Client: What surface does my nanobody cover on this TF-B3 domain-containing protein from Hyphomicrobiales?

The target sequence is MTNLNDLTPKFRHVRLLLAREKDHPGGDREEGYDVLAPLKSDGRIDAEEWKSHRASCRVRRFRTGEEDLVGRLRRKPGGQWYFDYAEGDRDDEIGFHFGDERFVTGEYVSIERNGAMHTYQVARVERP

The starting nanobody is QVQLVESGGGLVQAGGSLRLSCAASGATSTLASMTWFRQAPGKEREFVAAVYGKSGSTTYLPSVKGRFTISRDNAKNTVYLQMSSLKPEDTAVYYCGGLSVLFGPSGWLHYYWGQGTQVTVSS

Folding the sequences together gives this model.
């Protein structure tokens, strides 16, 4: 069993909140993601540190009125990031992935989901 | 499940030293990091120092680097903050924080906090 409690000084707890969009007029705090992952100084995920500490790189989806989904941060061979939930894929999480985004408080990130791009605000980036 | 208790705060003259202690009890084997924060009146809580993982890697707020040293005694489940060359701007309530990472299909992060210990540095 790998070391499940192994974090490094690069780890950050990132909170993403769905921004206001046509399909989500509330663009609100009702849904988003928590991500525990190592970040470089520019706010991008440190892929080498992630590789060394995969078990510690966790994600949680929260959405008002629904149970949380908990999973792991994974990377596709082409360099895109995605979430691998313990409960498996969900219809509304199909094709969820994002590129080399910057996670800096107050900035926005674009994430593809269900064939469409969605914008999330980086609400917090905190040391765990 | 984890309790954190700080001690060692007090009044000290500028240039002096203090050692803060944070004793952890309960399910301490789940802790992935232990951190010191501080909060002065009217200011936001500020990160001071942390120790991470089995390796014990550390990081510090730049303004305290070289003056403060965080260390961990795993046998006592205690983390220390050795503060030297104290300045009046170090006056704050110092909080010990801990993070447990719970793995498994439904596990998530748990943050723990102590109640804080006052440090006052007089000129």
């Amino acid at each position: 069993m790998t070391n499940l409690n192994d974090l490094t000084p690069k780890f950050r707890h990132v909170r993403l909140l769905l921004a206001r969009e046509k399909d989500h007029p509330g663009g609100d705090r009702e849904e988003g993601y928590d991500v525990l992952a190592p970040l470089k100084s520019d706010g991008r995920i440190d892929a080498e540190e992630w590789k060394s500490h995969r078990a510690s790189c966790r994600v949680r989806r929260f959405r008002t009125g629904e149970e949380d989904l908990v999973g792991r941060l994974r990377r596709k061979p082409g360099g895109q990031w995605y979430f691998d939930y313990a409960e498996g894929d969900r219809d509304d999480e199909i094709g969820f992935h994002f590129g080399d985004e910057r996670f800096v408080t107050g900035e926005y990130v674009s994430i593809e989901r269900n064939g469409a791009m969605h914008t999330y605000q980086v609400a917090r980036v905190e040391r765990p | 499940q984890v309790q954190l208790v700080e001690s060692g705060g007090g009044l000290v003259q500028a240039g002096g030293s203090l050692r803060l202690s944070c004793a952890a009890s309960g399910a301490t084997s789940t802790l992935a990091s232990m951190t010191w924060f501080r909060q002065a009146p009217g200011k936001e809580r500020e990160f001071v120092a942390a120790v991470y993982g089995k390796s014990g890697s550390t990081t510090y707020l730049p303004s305290v680097k070289g003056r403060f040293t965080i260390s961990r005694d795993n046998a006592k489940n205690t983390v220390y903050l050795q503060m030297s060359s104290l300045k009046p701007e170090d006056t704050a309530v110092y909080y010990c924080g801990g993070l447990s990472v719970l793995f498994g299909p439904s596990g998530w992060l748990h943050y723990y906090w102590g109640q804080g210990t006052q440090v006052t540095v007089s000129s």

Consultant: It covers the target's N-terminal loop from N3 to P9, a strand surface including H13, D34, L36 and R58 to R60, and the C-terminal R127 and P128. Numbering is sequential along each chain, with no antibody scheme. All structures and outcomes here are computed, so real binding may differ.

Client: My K54, in CDR2, lies against target N3. Tell me what K54->R does to affinity.

Consultant: It leaves predicted affinity about unchanged. Arginine keeps the positive charge and the N3 contact, while binder F103 loses target A55. We keep the starting sequence as the working design.

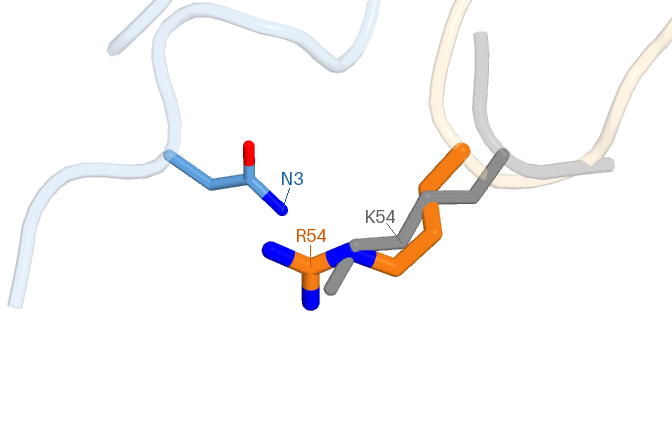
K54->R beside target N3, with the old side chain gray, the new one orange and target residues blue. The close-ups each come from a single predicted structure, whose polar contacts are dashed; the text follows the consensus of the predictions, so the two can differ.

Client: If we swap in K54->S at that same N3 contact, does the binder hold on any differently?

Consultant: Not really; the prediction is much the same, so we keep lysine. Serine leaves N3 and grazes target D6, and binder F103 again loses A55. A long, charged side chain seems dispensable here.

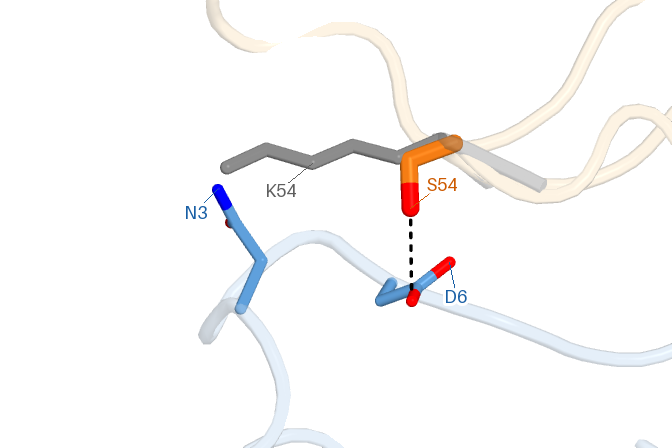
K54->S with target N3 and D6.

Client: My Y52 in CDR2 rests on target L7, T8 and P9, and P105 in CDR3 grazes target V70 and A86. Should I worry about Y52->R with P105->R?

Consultant: Yes, binding is predicted to worsen greatly, and no reliable placement emerges. Arginine may poorly replace a ring against leucine and proline, or losing P105 may loosen CDR3. I can't separate the two.

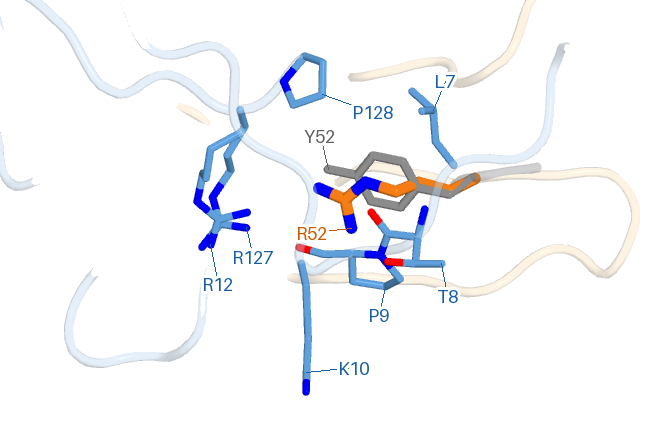
Y52->R, overlaid on the earlier pose, with target L7, T8 and P9.

Client: My F103, in CDR3, contacts target L4, A55 and R58. Is F103->L deleterious to binding?

Consultant: No, it is predicted to be advantageous, and it enters the working design. Leucine finds no stable contact, binder T59 loses target P9, and binder L102 loses its backbone hydrogen bond to target R58. Those losses don't explain the gain.

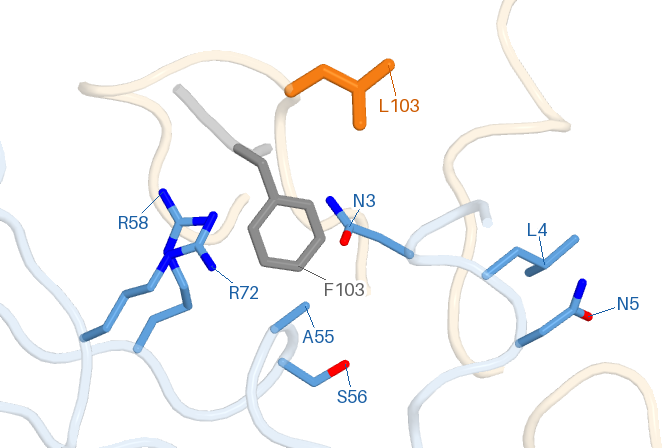
F103->L with target L4, A55 and R58.

Client: My G53 in CDR2 brushes target L7, while W108 in CDR3 lies across target D34, R58, V59 and R60. Tell me what G53->L with W108->L does to affinity.

Consultant: It sharply lowers predicted affinity, leaving the binder's position uncertain. Leucine lacks tryptophan's broad face, which suits arginine side chains, and may also crowd the turn at 53. Either could be responsible.

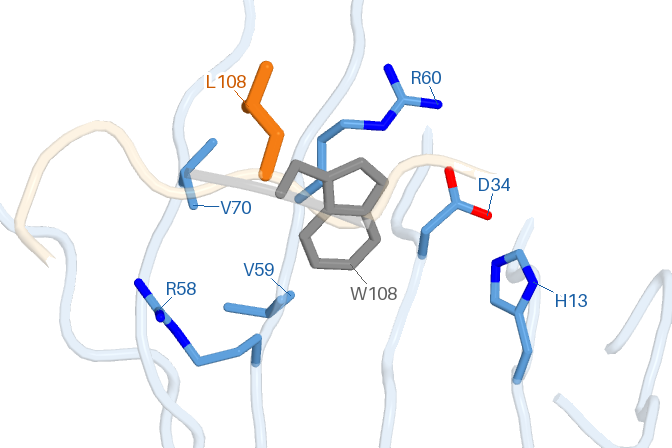
W108->L with target D34, R58, V59 and R60.

Client: Next to W108 and its strand contacts, my L109 touches target H13 and L36. With W108->Y and L109->P, does the hold change?

Consultant: Yes, the modelled hold is far weaker, with no dependable arrangement. Tyrosine offers a smaller ring system, and proline restricts the backbone while removing leucine's reach. Both may disturb this part of CDR3.

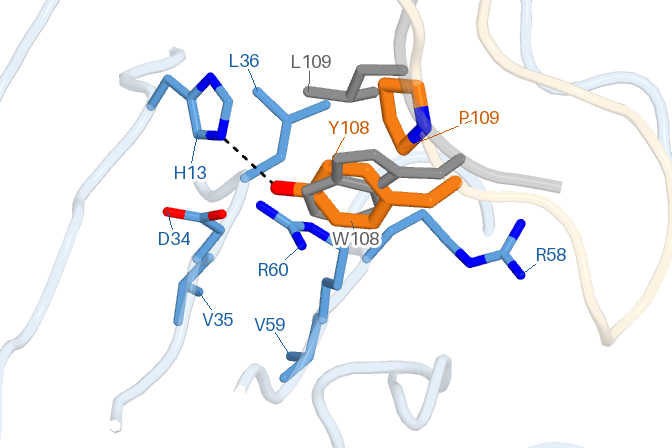
W108->Y and L109->P with target H13, D34, L36 and R58 to R60.

Client: Back at target L7 to P9, where my Y52 rests and G53 brushes L7, might Y52->R with G53->A wreck binding?

Consultant: Yes, expect much worse binding and no trustworthy pose. Both designs containing R52 fare badly, which suggests the tyrosine matters, though each carries another mutation.

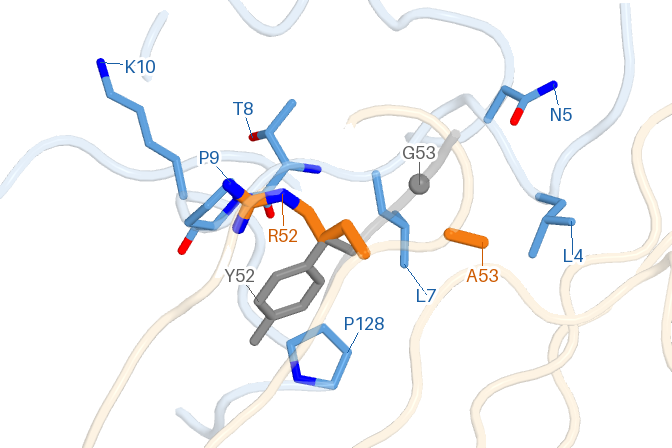
Y52->R and G53->A, overlaid on the earlier pose, with target L7 to P9.

Client: In CDR3, my L103 has no stable contact, while Y111 hydrogen-bonds to target H13 and touches H13 and P128. Is L103->M with Y111->W deleterious?

Consultant: Yes, it is predicted to be, so neither stays. Methionine reaches target R58, binder V101 gains target N5, and tryptophan contacts P128 and bonds to its backbone. But 111 loses H13, which may outweigh those additions.

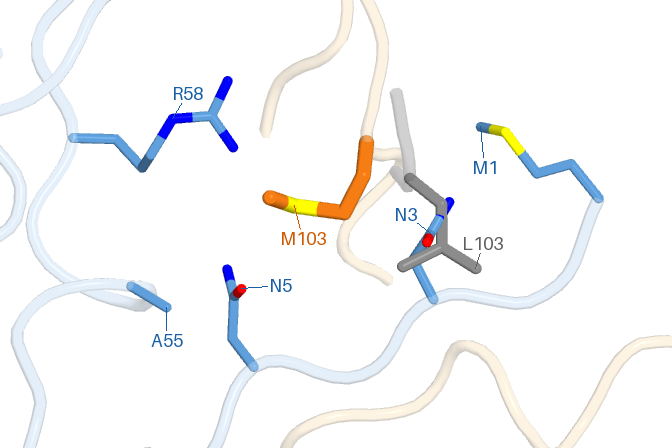
L103->M with target A55 and R58.

Client: In the working design, neither my K54 nor L102 in CDR3 has a lasting contact. Tell me what K54->R with L102->E does to affinity.

Consultant: It raises predicted affinity, and both carry forward. R54 makes a backbone hydrogen bond to target D6, and E102 grazes target N5 and R58. Glutamate may suit the nearby positive charge, though no salt bridge appears. K54->R alone was neutral in an earlier background, hinting at E102 without proving it.

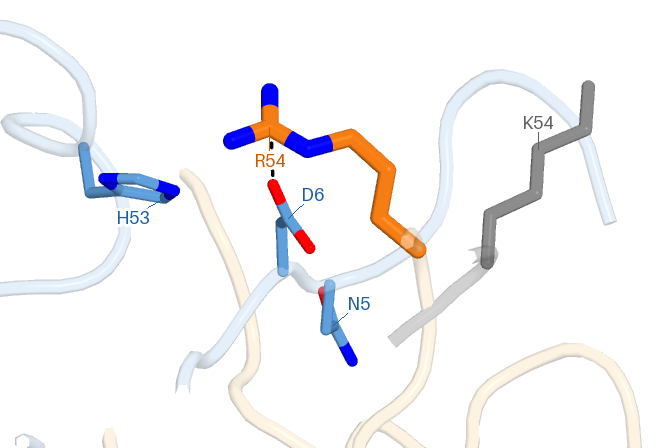
K54->R with target N5 and D6.

Client: My T30 in CDR1 has no firm contact, E102 grazes target N5 and R58, and L103 now touches target A55. Do T30->S, E102->P and L103->F together alter the hold?

Consultant: Not really; the computed hold is about the same, and the working design stands. Backbone hydrogen bonds join S30 to target N3 and P102 to target N5 and R58, while F103 meets target L4. Gains and costs may cancel.

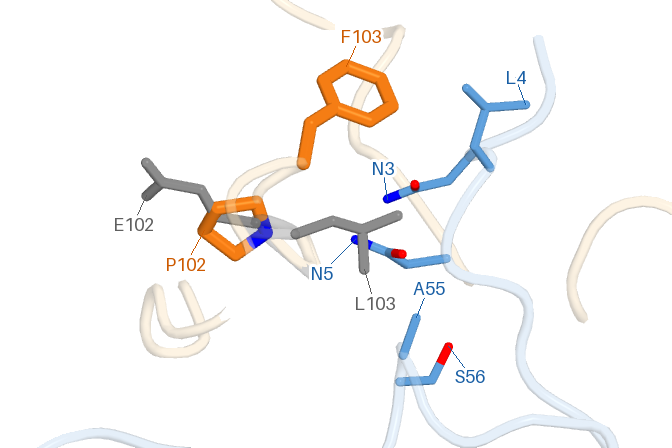
L103->F and E102->P with target L4, N5 and A55.

Client: My S29 in CDR1 has no regular partner. In CDR3, L99 touches target P128 and G107's backbone bonds to target R58. Should S29->G, L99->F and G107->Y worry me?

Consultant: Yes, binding is predicted to worsen. F99 adds target L7 and L36, but the binder shifts, G29 and Y107 find no steady partner, and binder T35 loses its bond to P128. Tyrosine may distort a turn suited to glycine, though the blame could be shared.

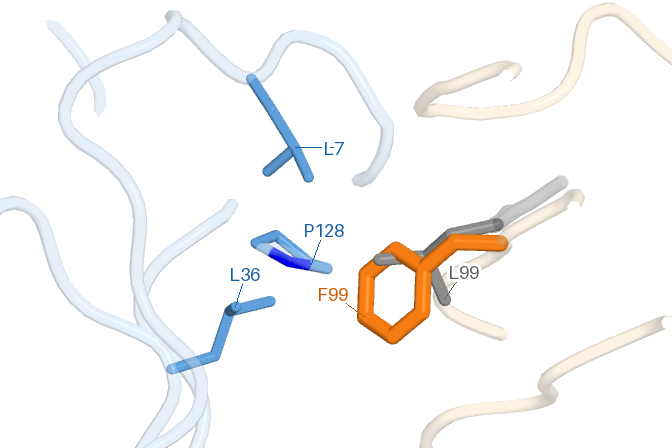
L99->F with target L7, L36 and P128.

Client: My W108 still covers target D34 and R58 to R60. Is W108->F alone deleterious?

Consultant: Yes, severely so in the prediction. Phenylalanine touches the same residues, but binder G104 and G107 lose their backbone hydrogen bonds to R58. The larger indole probably helps position the surrounding loop, consistent with the designs carrying leucine or tyrosine here.

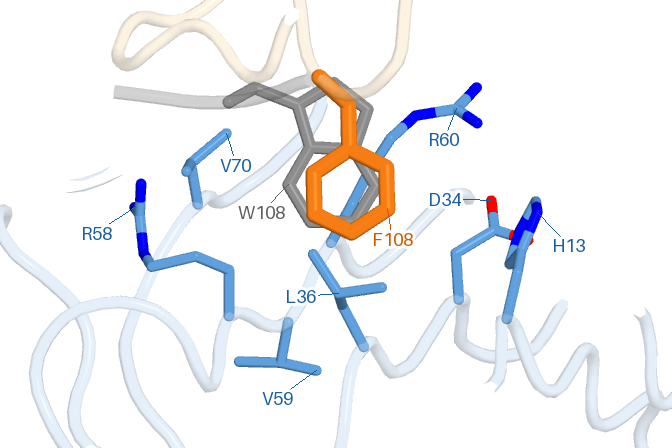
W108->F with target D34, R58, V59 and R60.

Client: Tell me what G107->S does to affinity, given that glycine's backbone bond to target R58.

Consultant: It lowers predicted affinity. The bond survives, and binder E102 adds another to R58, so contacts don't explain the loss. Glycine may allow a backbone shape that both serine and tyrosine resist.

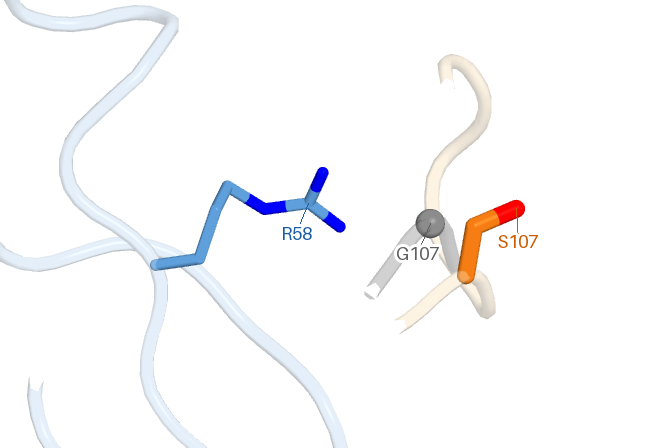
G107->S with target R58.

Client: My A32 in CDR1 touches target N5 and L7, Y52 covers target L7 to P9, and P105's backbone now bonds to target R58. Does swapping in A32->H, Y52->I and P105->L change the hold?

Consultant: Yes, the predicted hold drops greatly, with no convincing placement. Histidine may crowd L7, isoleucine lacks the flat ring, and leucine relaxes proline's constraint. With all three CDRs changed, the cause stays open.

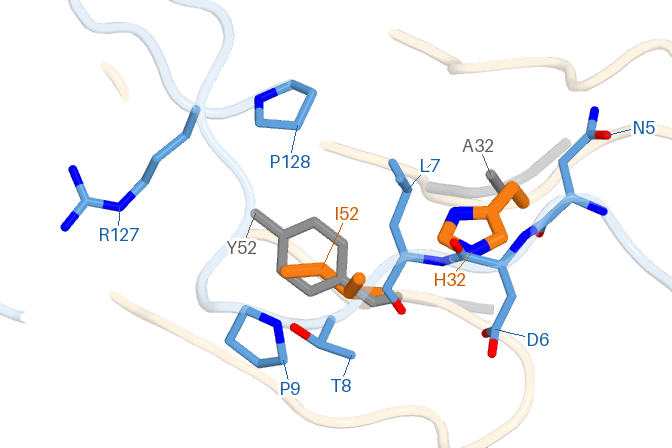
Y52->I and A32->H, overlaid on the earlier pose, with target N5 and L7 to P9.

Client: My S33 in CDR1 skims target L7 and P128, and S57 in CDR2 touches target P9. Should I worry about S33->Y with S57->F?

Consultant: Yes, expect weaker binding. Y33 presses against L7 and P128 and bonds to P128's backbone, while F57 keeps P9. However, binder T35 loses its P128 bond and binder Y111 no longer nestles against target H13. The added bulk may displace useful neighbors.

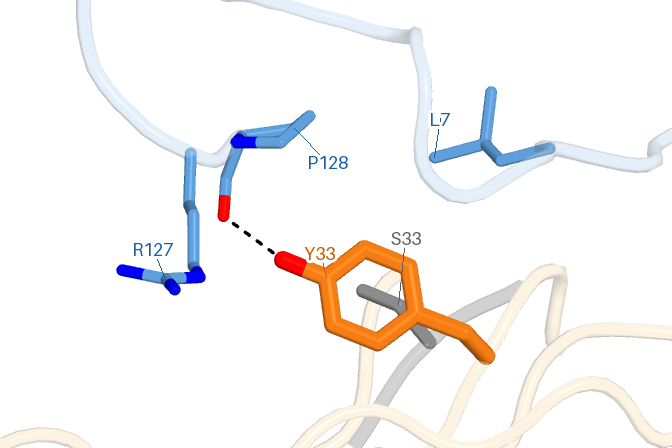
S33->Y with target L7, R127 and P128.

Client: My T30 still lacks a steady contact. Is T30->S deleterious on its own?

Consultant: No, it is predicted to help, and joins the working design. Serine lightly touches target N3 and L4, so dropping the methyl may let CDR1 settle closer. The mutations that accompanied it earlier may have masked this benefit.

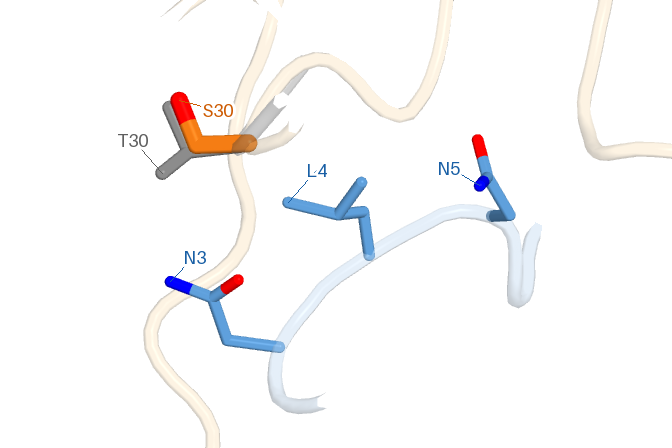
T30->S with target N3, L4 and N5.

Client: My T28 in CDR1 has no stable contact, T35 bonds to target P128's backbone, and T59 in CDR2 skims target P9. Tell me what T28->I, T35->P and T59->L do to affinity.

Consultant: They raise predicted affinity, and all carry forward. P35 sits against P128, L59 reaches target P9 and R127, and I28 finds no steady partner. The binder shifts, with its S33 taking over the P128 bond. Binder L99 trades P128 for target L4, V101 leaves target R58 and bonds backbone to backbone with L4, and L103 loses target A55. Nonpolar packing around the target's prolines may help, but no mutation is isolated.

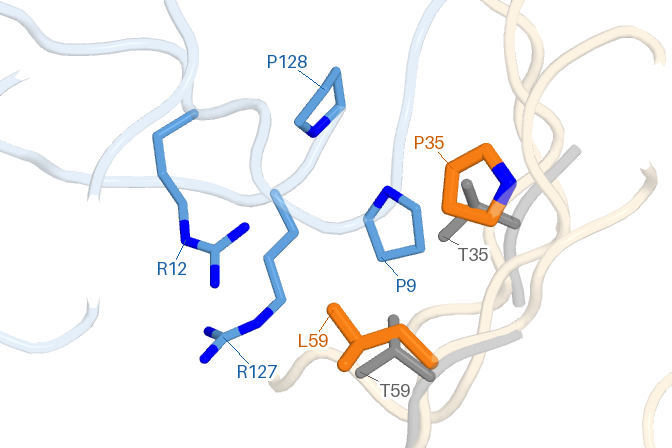
T59->L and T35->P with target P9, R127 and P128.

Client: Which design is best overall?

Consultant: This last one, with a confidently modelled interface and far better predicted binding than the start. It carries T28->I, T30->S, T35->P, K54->R, T59->L, L102->E and F103->L.

Its sequence is QVQLVESGGGLVQAGGSLRLSCAASGAISSLASMPWFRQAPGKEREFVAAVYGRSGSTLYLPSVKGRFTISRDNAKNTVYLQMSSLKPEDTAVYYCGGLSVELGPSGWLHYYWGQGTQVTVSS

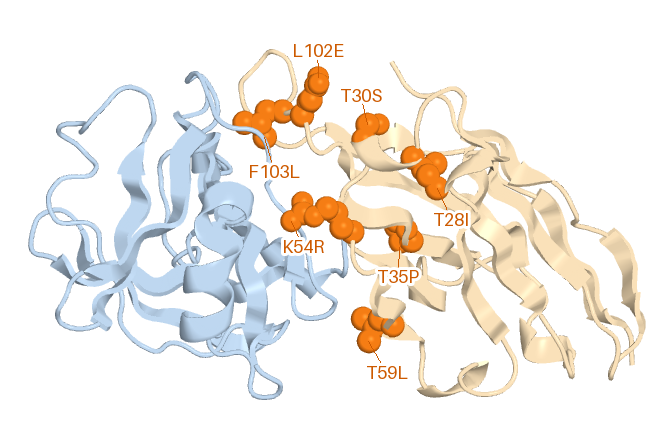
The final complex, target pale blue and binder pale orange, with mutated side chains as orange spheres.

Client: So what does this target want from a binder?

Consultant: The predictions most clearly favor tryptophan at binder 108, across target D34, R58 to R60 and V70, with glycine at 107. Nearby, binder L109 covers target L4, L36 and R58, and Y111 hydrogen-bonds to target H13. Leucine is favored at 103, touching target M1 and R58.

They also favor binder Y52 against target L7 to P9 and P128, although it never changes alone. Around it, the best design has small side chains at 30, 32, 33 and 53, and nonpolar P35 and L59 against the target's prolines. Its framework R45 forms a salt bridge with target E126. Binder position 54 appears tolerant.

Avoid shrinking W108 or adding a side chain at 107, and be wary of replacing Y52 or P105, or enlarging 33 and 57 together. Extra contacts alone don't reliably improve predicted binding, especially when they displace existing ones.